# Reshaping a minibinder for the copper-sensing repressor CsoR

The binder covers a largely helical surface of CsoR, a copper-sensing transcriptional repressor from Bacillota. Phenylalanine, leucine, isoleucine and methionine side chains lie there among polar and charged ones, and the 88-residue minibinder rests its first two helices against them. Nothing here was measured at the bench: the structures and all effects on binding are a model's predictions.

Target sequence: MTNSTPYSESKEDLMRRLKKIEGQVKGIQRMVENDKYCVDVLIQVAAVRAALNKVGTIVFEHHSRGCMRNAVENNNQEAAIEELIGVLAKFIK

Starting binder: DHHKSSSSMDKFNIVMILMIVKLAVESGKSDDTLIKTIKKMLELLKDYDSEDSIRVRKVLERLLKKIENGDYDPEEIIEQISDLMKKI

Here is the predicted structure of the unmutated complex.
Amino acid sequence: MTNSTPYSESKEDLMRRLKKIEGQVKGIQRMVENDKYCVDVLIQVAAVRAALNKVGTIVFEHHSRGCMRNAVENNNQEAAIEELIGVLAKFIK
Amino acid sequence: DHHKSSSSMDKFNIVMILMIVKLAVESGKSDDTLIKTIKKMLELLKDYDSEDSIRVRKVLERLLKKIENGDYDPEEIIEQISDLMKKI
Repeated sequence: MTNSTPYSESKEDLMRRLKKIEGQVKGIQRMVENDKYCVDVLIQVAAVRAALNKVGTIVFEHHSRGCMRNAVENNNQEAAIEELIGVLAKFIK
Repeated sequence: DHHKSSSSMDKFNIVMILMIVKLAVESGKSDDTLIKTIKKMLELLKDYDSEDSIRVRKVLERLLKKIENGDYDPEEIIEQISDLMKKI
């Protein structure tokens, strides 16, 4: 699949976001070790989940845009849509 | 065994569903392709009870009816989907 968006720039942004998430997860580990109040831990878990959701949408957006652009050029939009649905199904099941 | 074990769906899954429908509309392919796409998305959503899942399902059902009746504006649909993604 051809992708006209420079992946190296998106990769740098994604790696930065993942490094921040790693720090957040380590923070949750310390909270659990120190028996912090469960509601405070859950708030941090929700924050990490939101951050991972953002990573996932960035990855999917770059993939889907490139996939569809190539499909339009080759008049293969239905096949590209089926591929994107297949990717989505992995996350839902 | 191949559907979720709880009634909620992750928000990013809902956003991805909306992105696929938006891309299908943007691609300008046939109404038949768009109808098939929306029906598949509705099938994925049918077992989920979250407020976001229900809201998206209702929007997609309305869009499906408009498309089946030939009474739709692609630009308006794209805007509606984009606005819905911001609310999720």

Each step swaps a few binder residues in the working design, the best one so far, and is compared with it. Residues belong to the binder unless marked as the target's.

## Step 1: What happens with leucine in place of Ile20 and methionine in place of Leu23?

Predicted binding is weaker, and the starting binder remains the working design. Both residues sit in the first helix, where Ile20 meets the target's Phe60, Leu84, Ile85 and Leu88, and Leu23 meets its Ser64 and Met68. The variant cannot be placed reliably, so its contacts are unknown. Since both swaps stay hydrophobic, shape may matter at one or both sites.

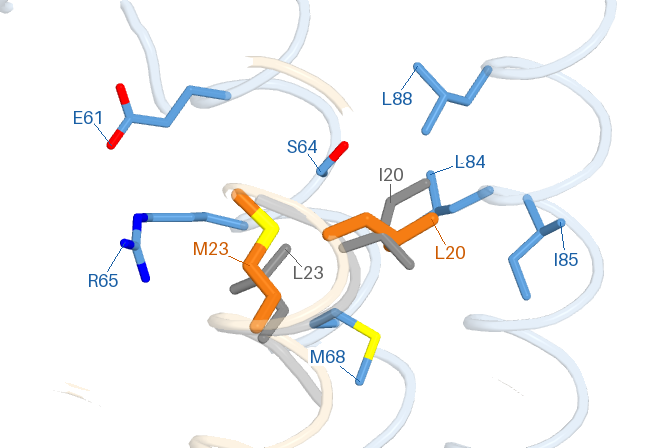
Leucine in place of Ile20 and methionine in place of Leu23, with old side chains gray, new ones orange and target residues, including Met68, Leu84 and Leu88, blue. Here and below, any dashes link polar atoms that lie close in one sampled model; the description keeps to bonds found in a majority of the models.

## Step 2: What comes of phenylalanine in place of Ala24 and tryptophan in place of Lys40?

This variant is expected to be a weaker binder and is set aside. Ala24 only grazes target Ile81, while Lys40, in the second helix, lies against target Ile85 and forms a salt bridge with target Glu82. No dependable arrangement emerges after the swaps. The large rings may crowd the interface, and tryptophan cannot pair with a negative charge as lysine does.

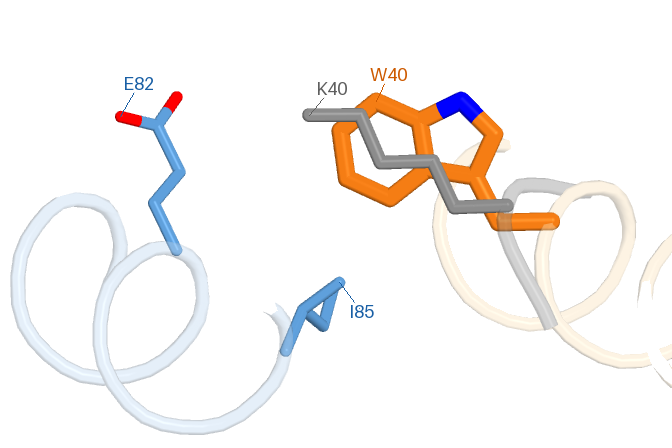
Tryptophan in place of Lys40, with target Glu82 and Ile85.

## Step 3: How does the binder fare with arginine in place of Lys29 and valine in place of Lys40?

It is predicted to bind more weakly, so both lysines stay. Lys29 reaches from a loop to hydrogen-bond with target Asn75. Arginine preserves that residue's charge, whereas valine lacks the charge and reach that Lys40 offers target Glu82. The new pose is uncertain, and either swap could be responsible.

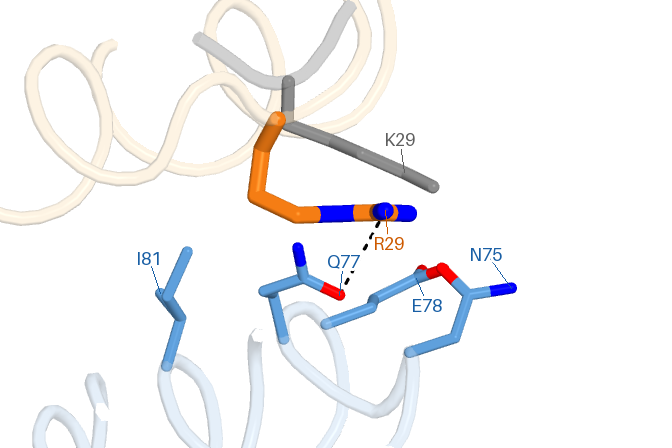
Arginine in place of Lys29, with target Asn75, Gln77, Glu78 and Ile81.

## Step 4: What about isoleucine in place of Lys4 and glutamate in place of Lys36?

Predicted binding is about the same, and neither swap is kept. Position 4 has no lasting target contact with either side chain. Position 36 trades a salt bridge with target Glu78 for a like charge near target Glu82, and Lys40 leaves target Ile85. These changes look unfavorable, but water may screen the charges.

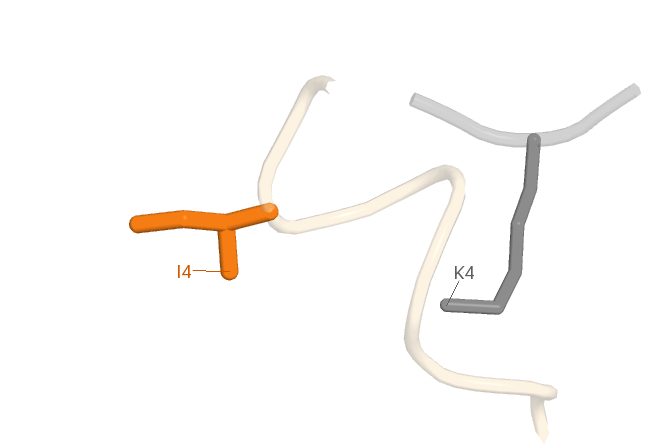
Isoleucine in place of Lys4, with the old binder laid onto the new pose and no target residue near enough to draw.

## Step 5: What follows from serine in place of Asp1 and methionine in place of Phe12?

The modelled interaction gets stronger, and both swaps enter the working design. Position 1 makes no steady contact before or after. Phe12 lay against the target's Asn53, Thr57 and Phe91; methionine keeps the first two and reaches target Gly56. Asn13 also gains a hydrogen bond to the backbone of target Phe91. A flexible chain may follow this surface better than a rigid ring, though its effect is not isolated.

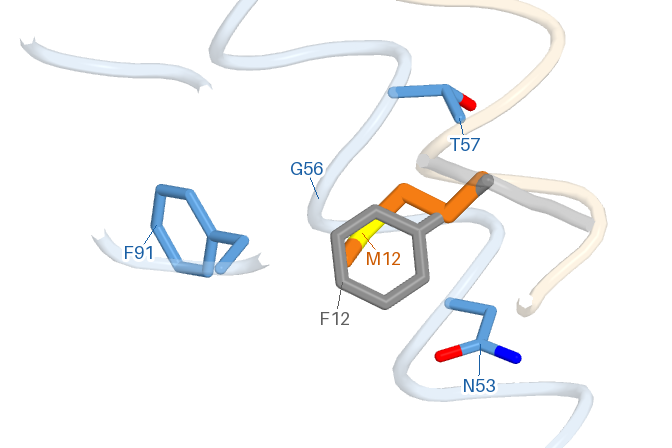
Methionine in place of Phe12, with target Asn53, Gly56, Thr57 and Phe91.

## Step 6: What happens with phenylalanine in place of both Met16 and Met19, and glutamate in place of Lys29?

Predicted binding is far weaker, and the working design stands. Met16 nestles among the target's Phe60, Leu88 and Phe91, Met19 meets its Phe60 and Glu61, and Lys29 touches its Asn75 and Gln77. The variant has no trustworthy pose. Rings may not fit where methionine bends, and the reversed charge could also contribute.

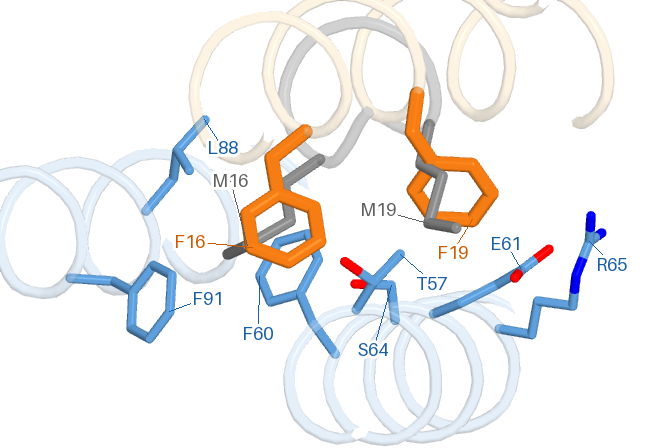
Phenylalanine in place of Met16 and Met19, with target residues including Phe60, Glu61, Leu88 and Phe91.

## Step 7: What comes of tyrosine in place of Asn13 and glycine in place of Met16?

The pair is expected to make a weaker binder and is dropped. Tyrosine rests on target Leu88 and Ile92 but gives up the hydrogen bond to target Phe91. Glycine scarcely reaches target Phe60 and Leu88, while Val15 and Thr33 lose contacts too. Removing methionine plausibly leaves a hollow and loosens the helix, although tyrosine may share the blame.

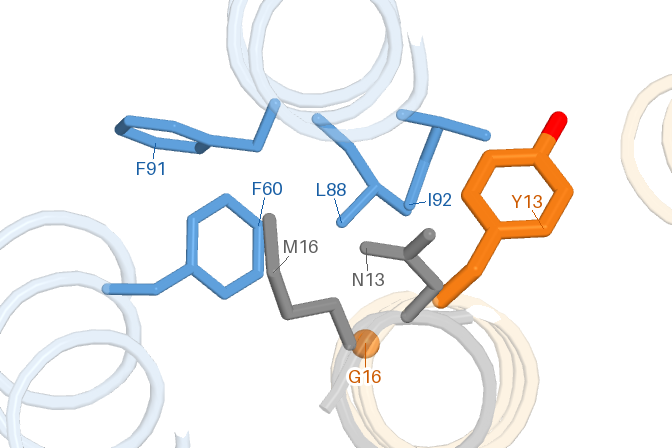
Tyrosine in place of Asn13 and glycine in place of Met16, with target Phe60, Leu88, Phe91 and Ile92.

## Step 8: What about glycine in place of Val15, valine in place of Ile17 and lysine in place of Tyr48?

The modelled interaction hardly changes, so the working design stays as it is. Glycine loses Val15's contact with target Thr57, while Val17 still reaches target Leu88. Position 48 exchanges packing on target Ile92 for a hydrogen bond to the backbone of target Lys93. These sites may be tolerant, or gains and losses may cancel.

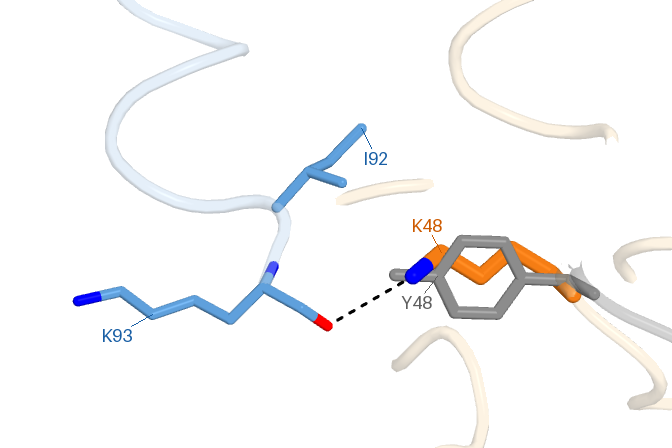
Lysine in place of Tyr48, with target Ile92 and Lys93.

## Step 9: How does the binder fare with leucine in place of Ala24 and histidine in place of Lys29?

It is predicted to bind much more weakly, and both swaps are discarded. Ala24 brushes target Ile81 and Lys29 reaches target Asn75 and Gln77, but where their replacements sit is unclear. Together with step 2, this suggests little room at position 24, though each result includes another swap.

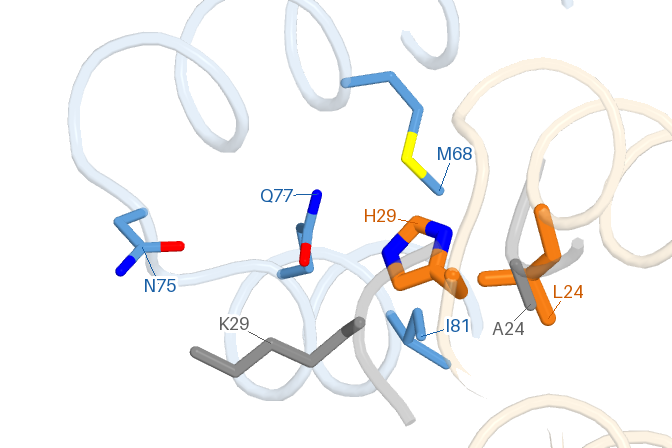
Leucine in place of Ala24 and histidine in place of Lys29, with target Met68, Asn75, Gln77 and Ile81.

## Step 10: What follows from tyrosine in place of both Met19 and Lys29?

The modelled interaction gets weaker, and neither tyrosine is kept. Tyr19 leaves target Phe60 and hydrogen-bonds to target Arg65. Tyr29 gives up target Asn75 to spread over the target's Met68, Val72, Gln77 and Ile81. Meanwhile, Met12 loses target Gly56 and Asn13 loses target Phe91. New contacts at one end of the helix may come at the expense of fit at the other.

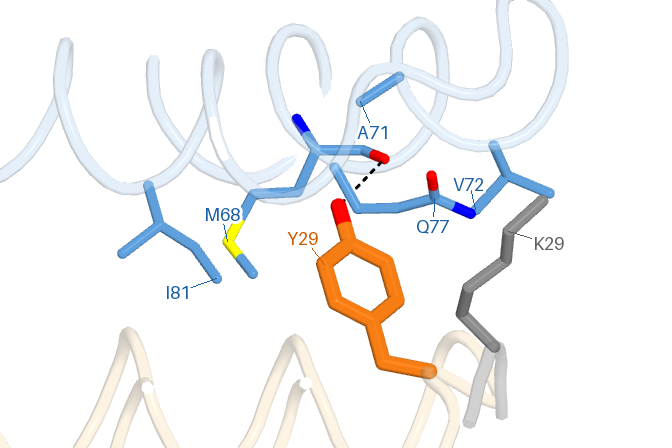
Tyrosine in place of Lys29, with the old binder laid onto the new pose beside target Met68, Val72, Gln77 and Ile81.

## Step 11: What happens with histidine in place of Asn13, tyrosine in place of Ile20 and methionine in place of Leu23?

The result is expected to be a much weaker binder and is not carried forward. The original residues span the target from Phe91 through Leu84 to Met68; the new ones cannot be located with confidence. Tyrosine's bulk and hydroxyl may suit Ile20's hydrophobic surroundings poorly. However, step 1 also included Met23, so the two positions cannot be judged separately.

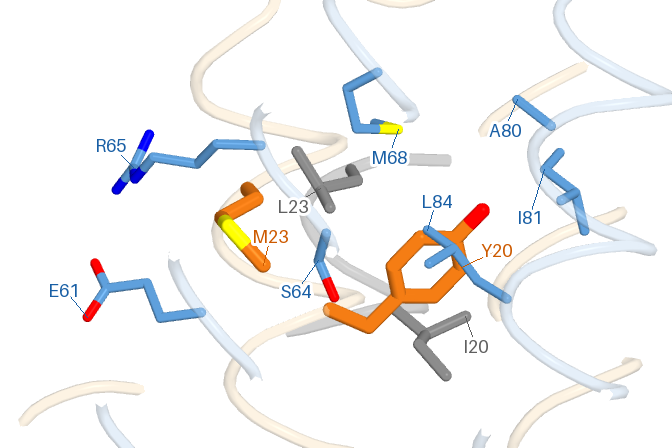
Tyrosine in place of Ile20 and methionine in place of Leu23, with target residues including Ser64, Met68, Ile81 and Leu84.

## Step 12: What comes of glutamine in place of Asp10 and glutamate in place of Thr37?

Predicted binding is far weaker, leaving the working design unchanged. Asp10 only skims target Asn53, whereas Thr37 sits against target Ile81. Glutamate there could press a charge onto a hydrophobic side chain near target Glu82, a tentative explanation because the variant's position is unresolved.

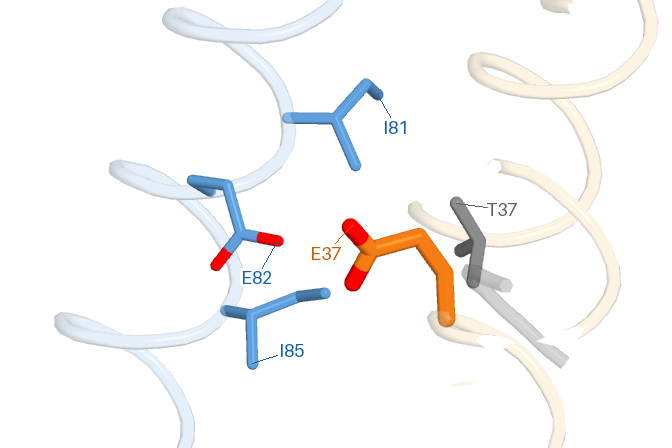
Glutamate in place of Thr37, with target Ile81, Glu82 and Ile85.

## Step 13: What about isoleucine in place of Met19 and lysine in place of Arg57?

This variant is predicted to bind more tightly and becomes the working design. Isoleucine meets target Phe60 and Glu61 just as methionine did, and position 57, in the third helix, has no steady target contact either way. The contacts do not explain the gain. Perhaps the stiffer isoleucine loses less freedom on binding.

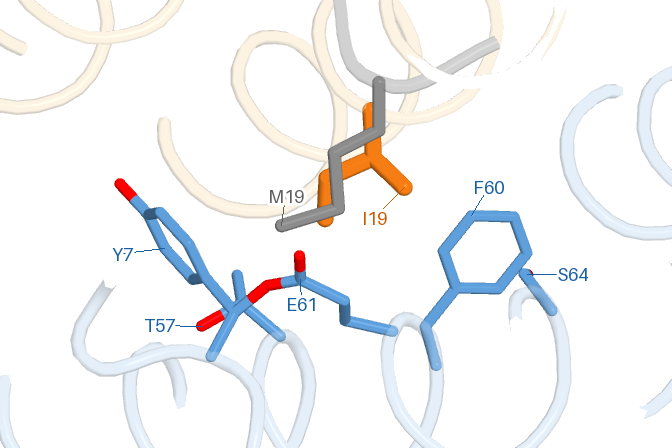
Isoleucine in place of Met19, with target Tyr7, Thr57, Phe60, Glu61 and Ser64.

## Step 14: What follows from glycine in place of Leu23 and valine in place of both Thr33 and Tyr48?

The modelled interaction gets weaker, so all three are dropped. Glycine gives up Leu23's packing on target Ser64 and Arg65. Val33 still touches target Glu78 but lacks threonine's hydrogen-bonding hydroxyl, and Val48 falls short of target Ile92. Glu26 also loses its salt bridge with target Arg65. Any of these losses could contribute.

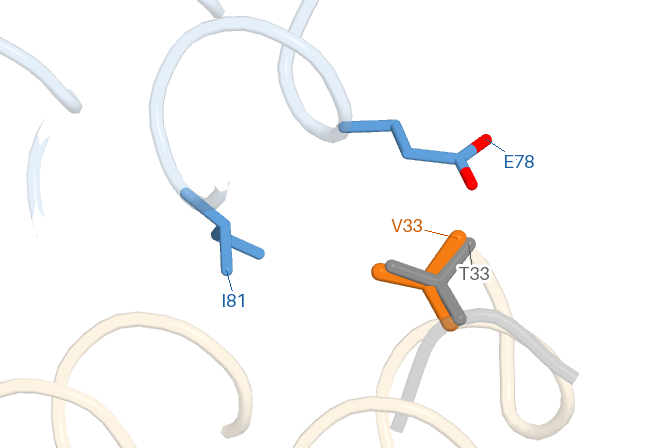
Valine in place of Thr33, with target Glu78 and Ile81.

## Step 15: How does the binder fare with methionine in place of Ile19 and leucine in place of Met41?

It is predicted to bind more weakly, and Ile19 and Met41 stay. Position 19 keeps its partners, but Leu41 only brushes target Ile85, which Met41 rested on. Asn13 loses target Phe91, although Leu44 and Tyr48 gain contacts. The result fits a preference for isoleucine at 19, for methionine's reach at 41, or both.

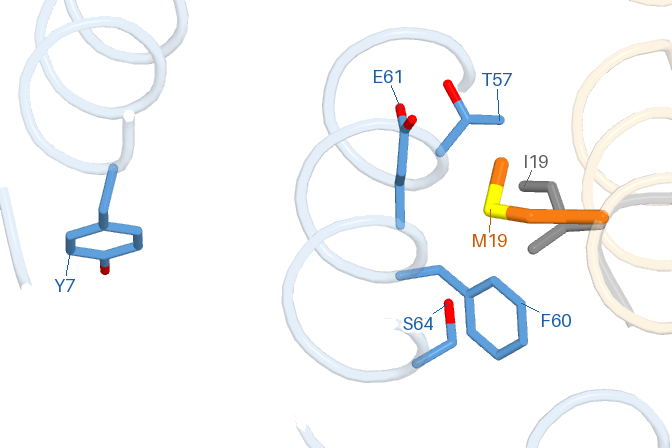
Methionine in place of Ile19, with target Tyr7, Thr57, Phe60, Glu61 and Ser64.

## Step 16: What happens with serine in place of Val15 and alanine in place of Met41?

Predicted binding is weaker, and the swaps are set aside. Serine retains little of Val15's contact with target Thr57, and alanine no longer reaches target Ile85. Ser8 gains contacts as Met9, Met12 and Asn13 lose some. Because step 8 tolerated losing Val15, shortening Met41 seems the likelier cause.

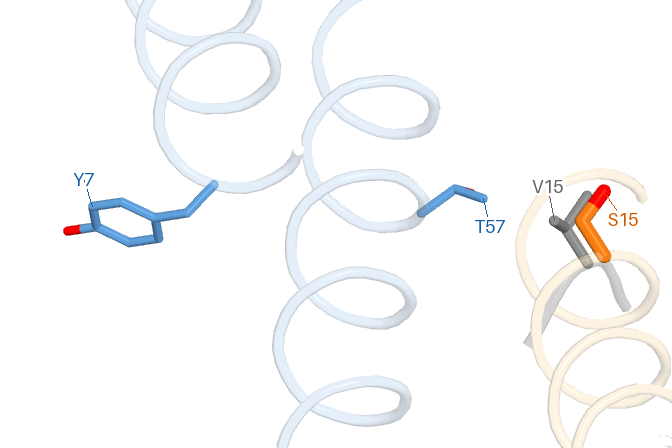
Serine in place of Val15, with target Tyr7 and Thr57.

## Step 17: What comes of lysine in place of Ser5, isoleucine in place of Asn13 and alanine in place of Ile17?

The variant is expected to be a stronger binder, and all three swaps join the working design. Position 5 still has no steady contact. Ile13 forgoes asparagine's hydrogen bond and lies on target Leu88 and Phe91, while Ala17 largely withdraws from that leucine. Elsewhere, Ser8 hydrogen-bonds to target Asn53 and Ala24 settles on target Ile81, while Met9 leaves target Ile92 and Lys40 loses its salt bridge. Moving hydrophobic bulk one helical turn may seat the helix better.

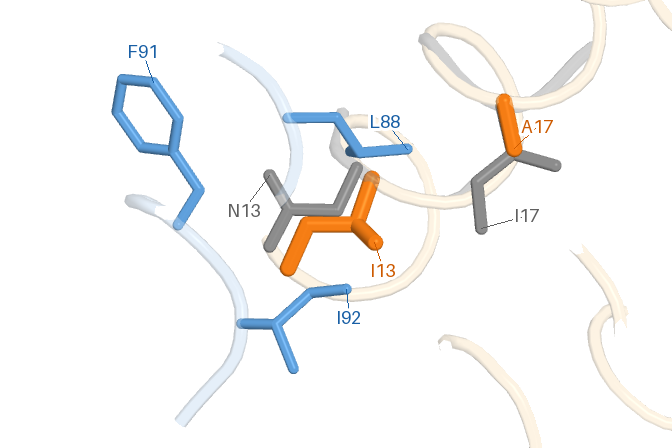
Isoleucine in place of Asn13 and alanine in place of Ile17, with target Leu88, Phe91 and Ile92.

## Step 18: What about tyrosine in place of Met12, proline in place of Ala24 and valine in place of Thr33?

The modelled interaction gets much weaker, and the working design stands. Tyr12 loses target Phe91, and Val33 loses target Glu78. Pro24 still touches target Ile81, but proline lacks a backbone amide hydrogen and may strain the helix. The predicted loss comes despite added salt bridges from Lys36 and Lys40.

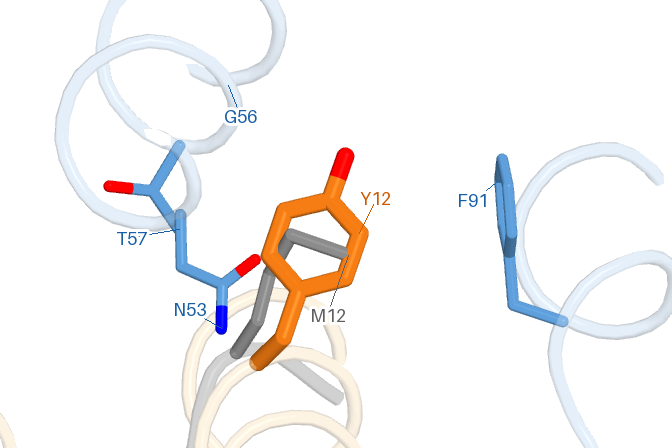
Tyrosine in place of Met12, with target Asn53, Gly56, Thr57 and Phe91.

## Step 19: What follows from aspartate in place of both Ser7 and Met9, and valine in place of Ser27?

Predicted binding is essentially unchanged, and none is kept. Position 7 has no steady contact, and position 9 stays marginal. Valine extends Ser27's contact with target Met68 to the target's Val72 and Gln77, but Ser8 and Ala24 lose packing, which may offset the gain.

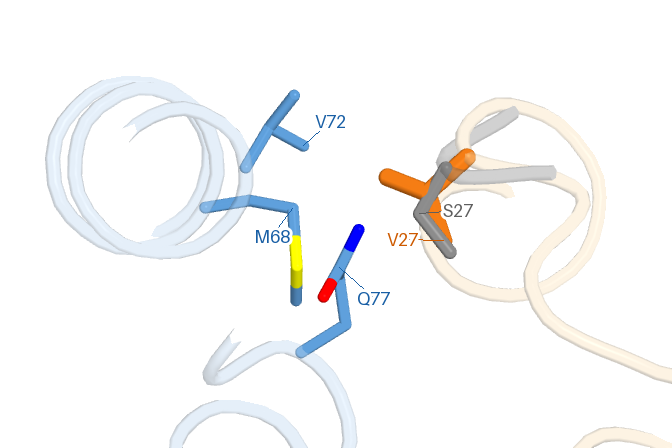
Valine in place of Ser27, with target Met68, Val72 and Gln77.

## The final design

The best design comes from step 17. It carries Ser1, Lys5, Met12, Ile13, Ala17, Ile19 and Lys57, has a confidently modelled interface, and is predicted to bind far more tightly than the starting binder.

Final binder: SHHKKSSSMDKMIIVMALIIVKLAVESGKSDDTLIKTIKKMLELLKDYDSEDSIRVKKVLERLLKKIENGDYDPEEIIEQISDLMKKI

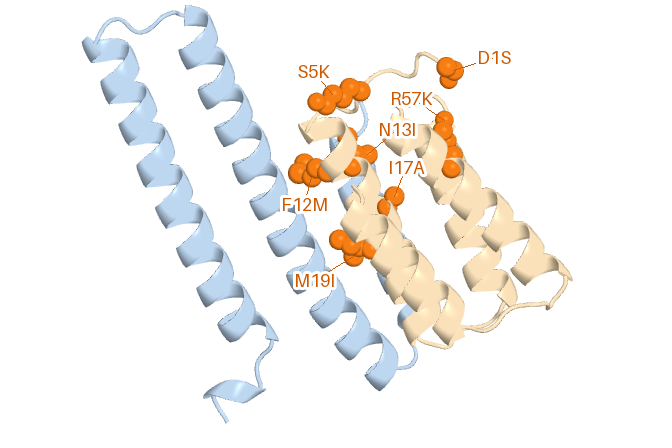
The whole final complex, with the target pale blue, the binder pale orange and side chains that differ from the start as orange spheres.

## What CsoR wants from a binder

The predictions favor a first helix with a hydrophobic, non-aromatic face. Flexible Met12 and Met16 and branched Ile13, Ile19 and Ile20 cover the target around Phe60, Leu88 and Phe91. Leu23 continues this face to target Met68, and small Ala24 fits beside target Ile81.

On the second helix, they favor uncharged Thr37 against target Ile81 and long, hydrophobic Met41 against target Ile85 and Leu88. Leu44 and the loop's Tyr48 cover target Ile92. Polar partners complete the interface: Ser8 for target Asn53, Glu26 for target Arg65 and Thr33 for target Glu78.

The predictions argue against aromatic rings along the first helix's contact face, glycine at 16 or 23, bulk or proline at 24, glutamate at 37 and shorter side chains at 41. Every variant replacing Lys29, Thr33 or Lys40 also has weaker predicted binding. Because swaps always come in groups, these preferences are inferences, but overall the predictions favor well-fitted hydrophobic side chains over added bulk or extra salt bridges.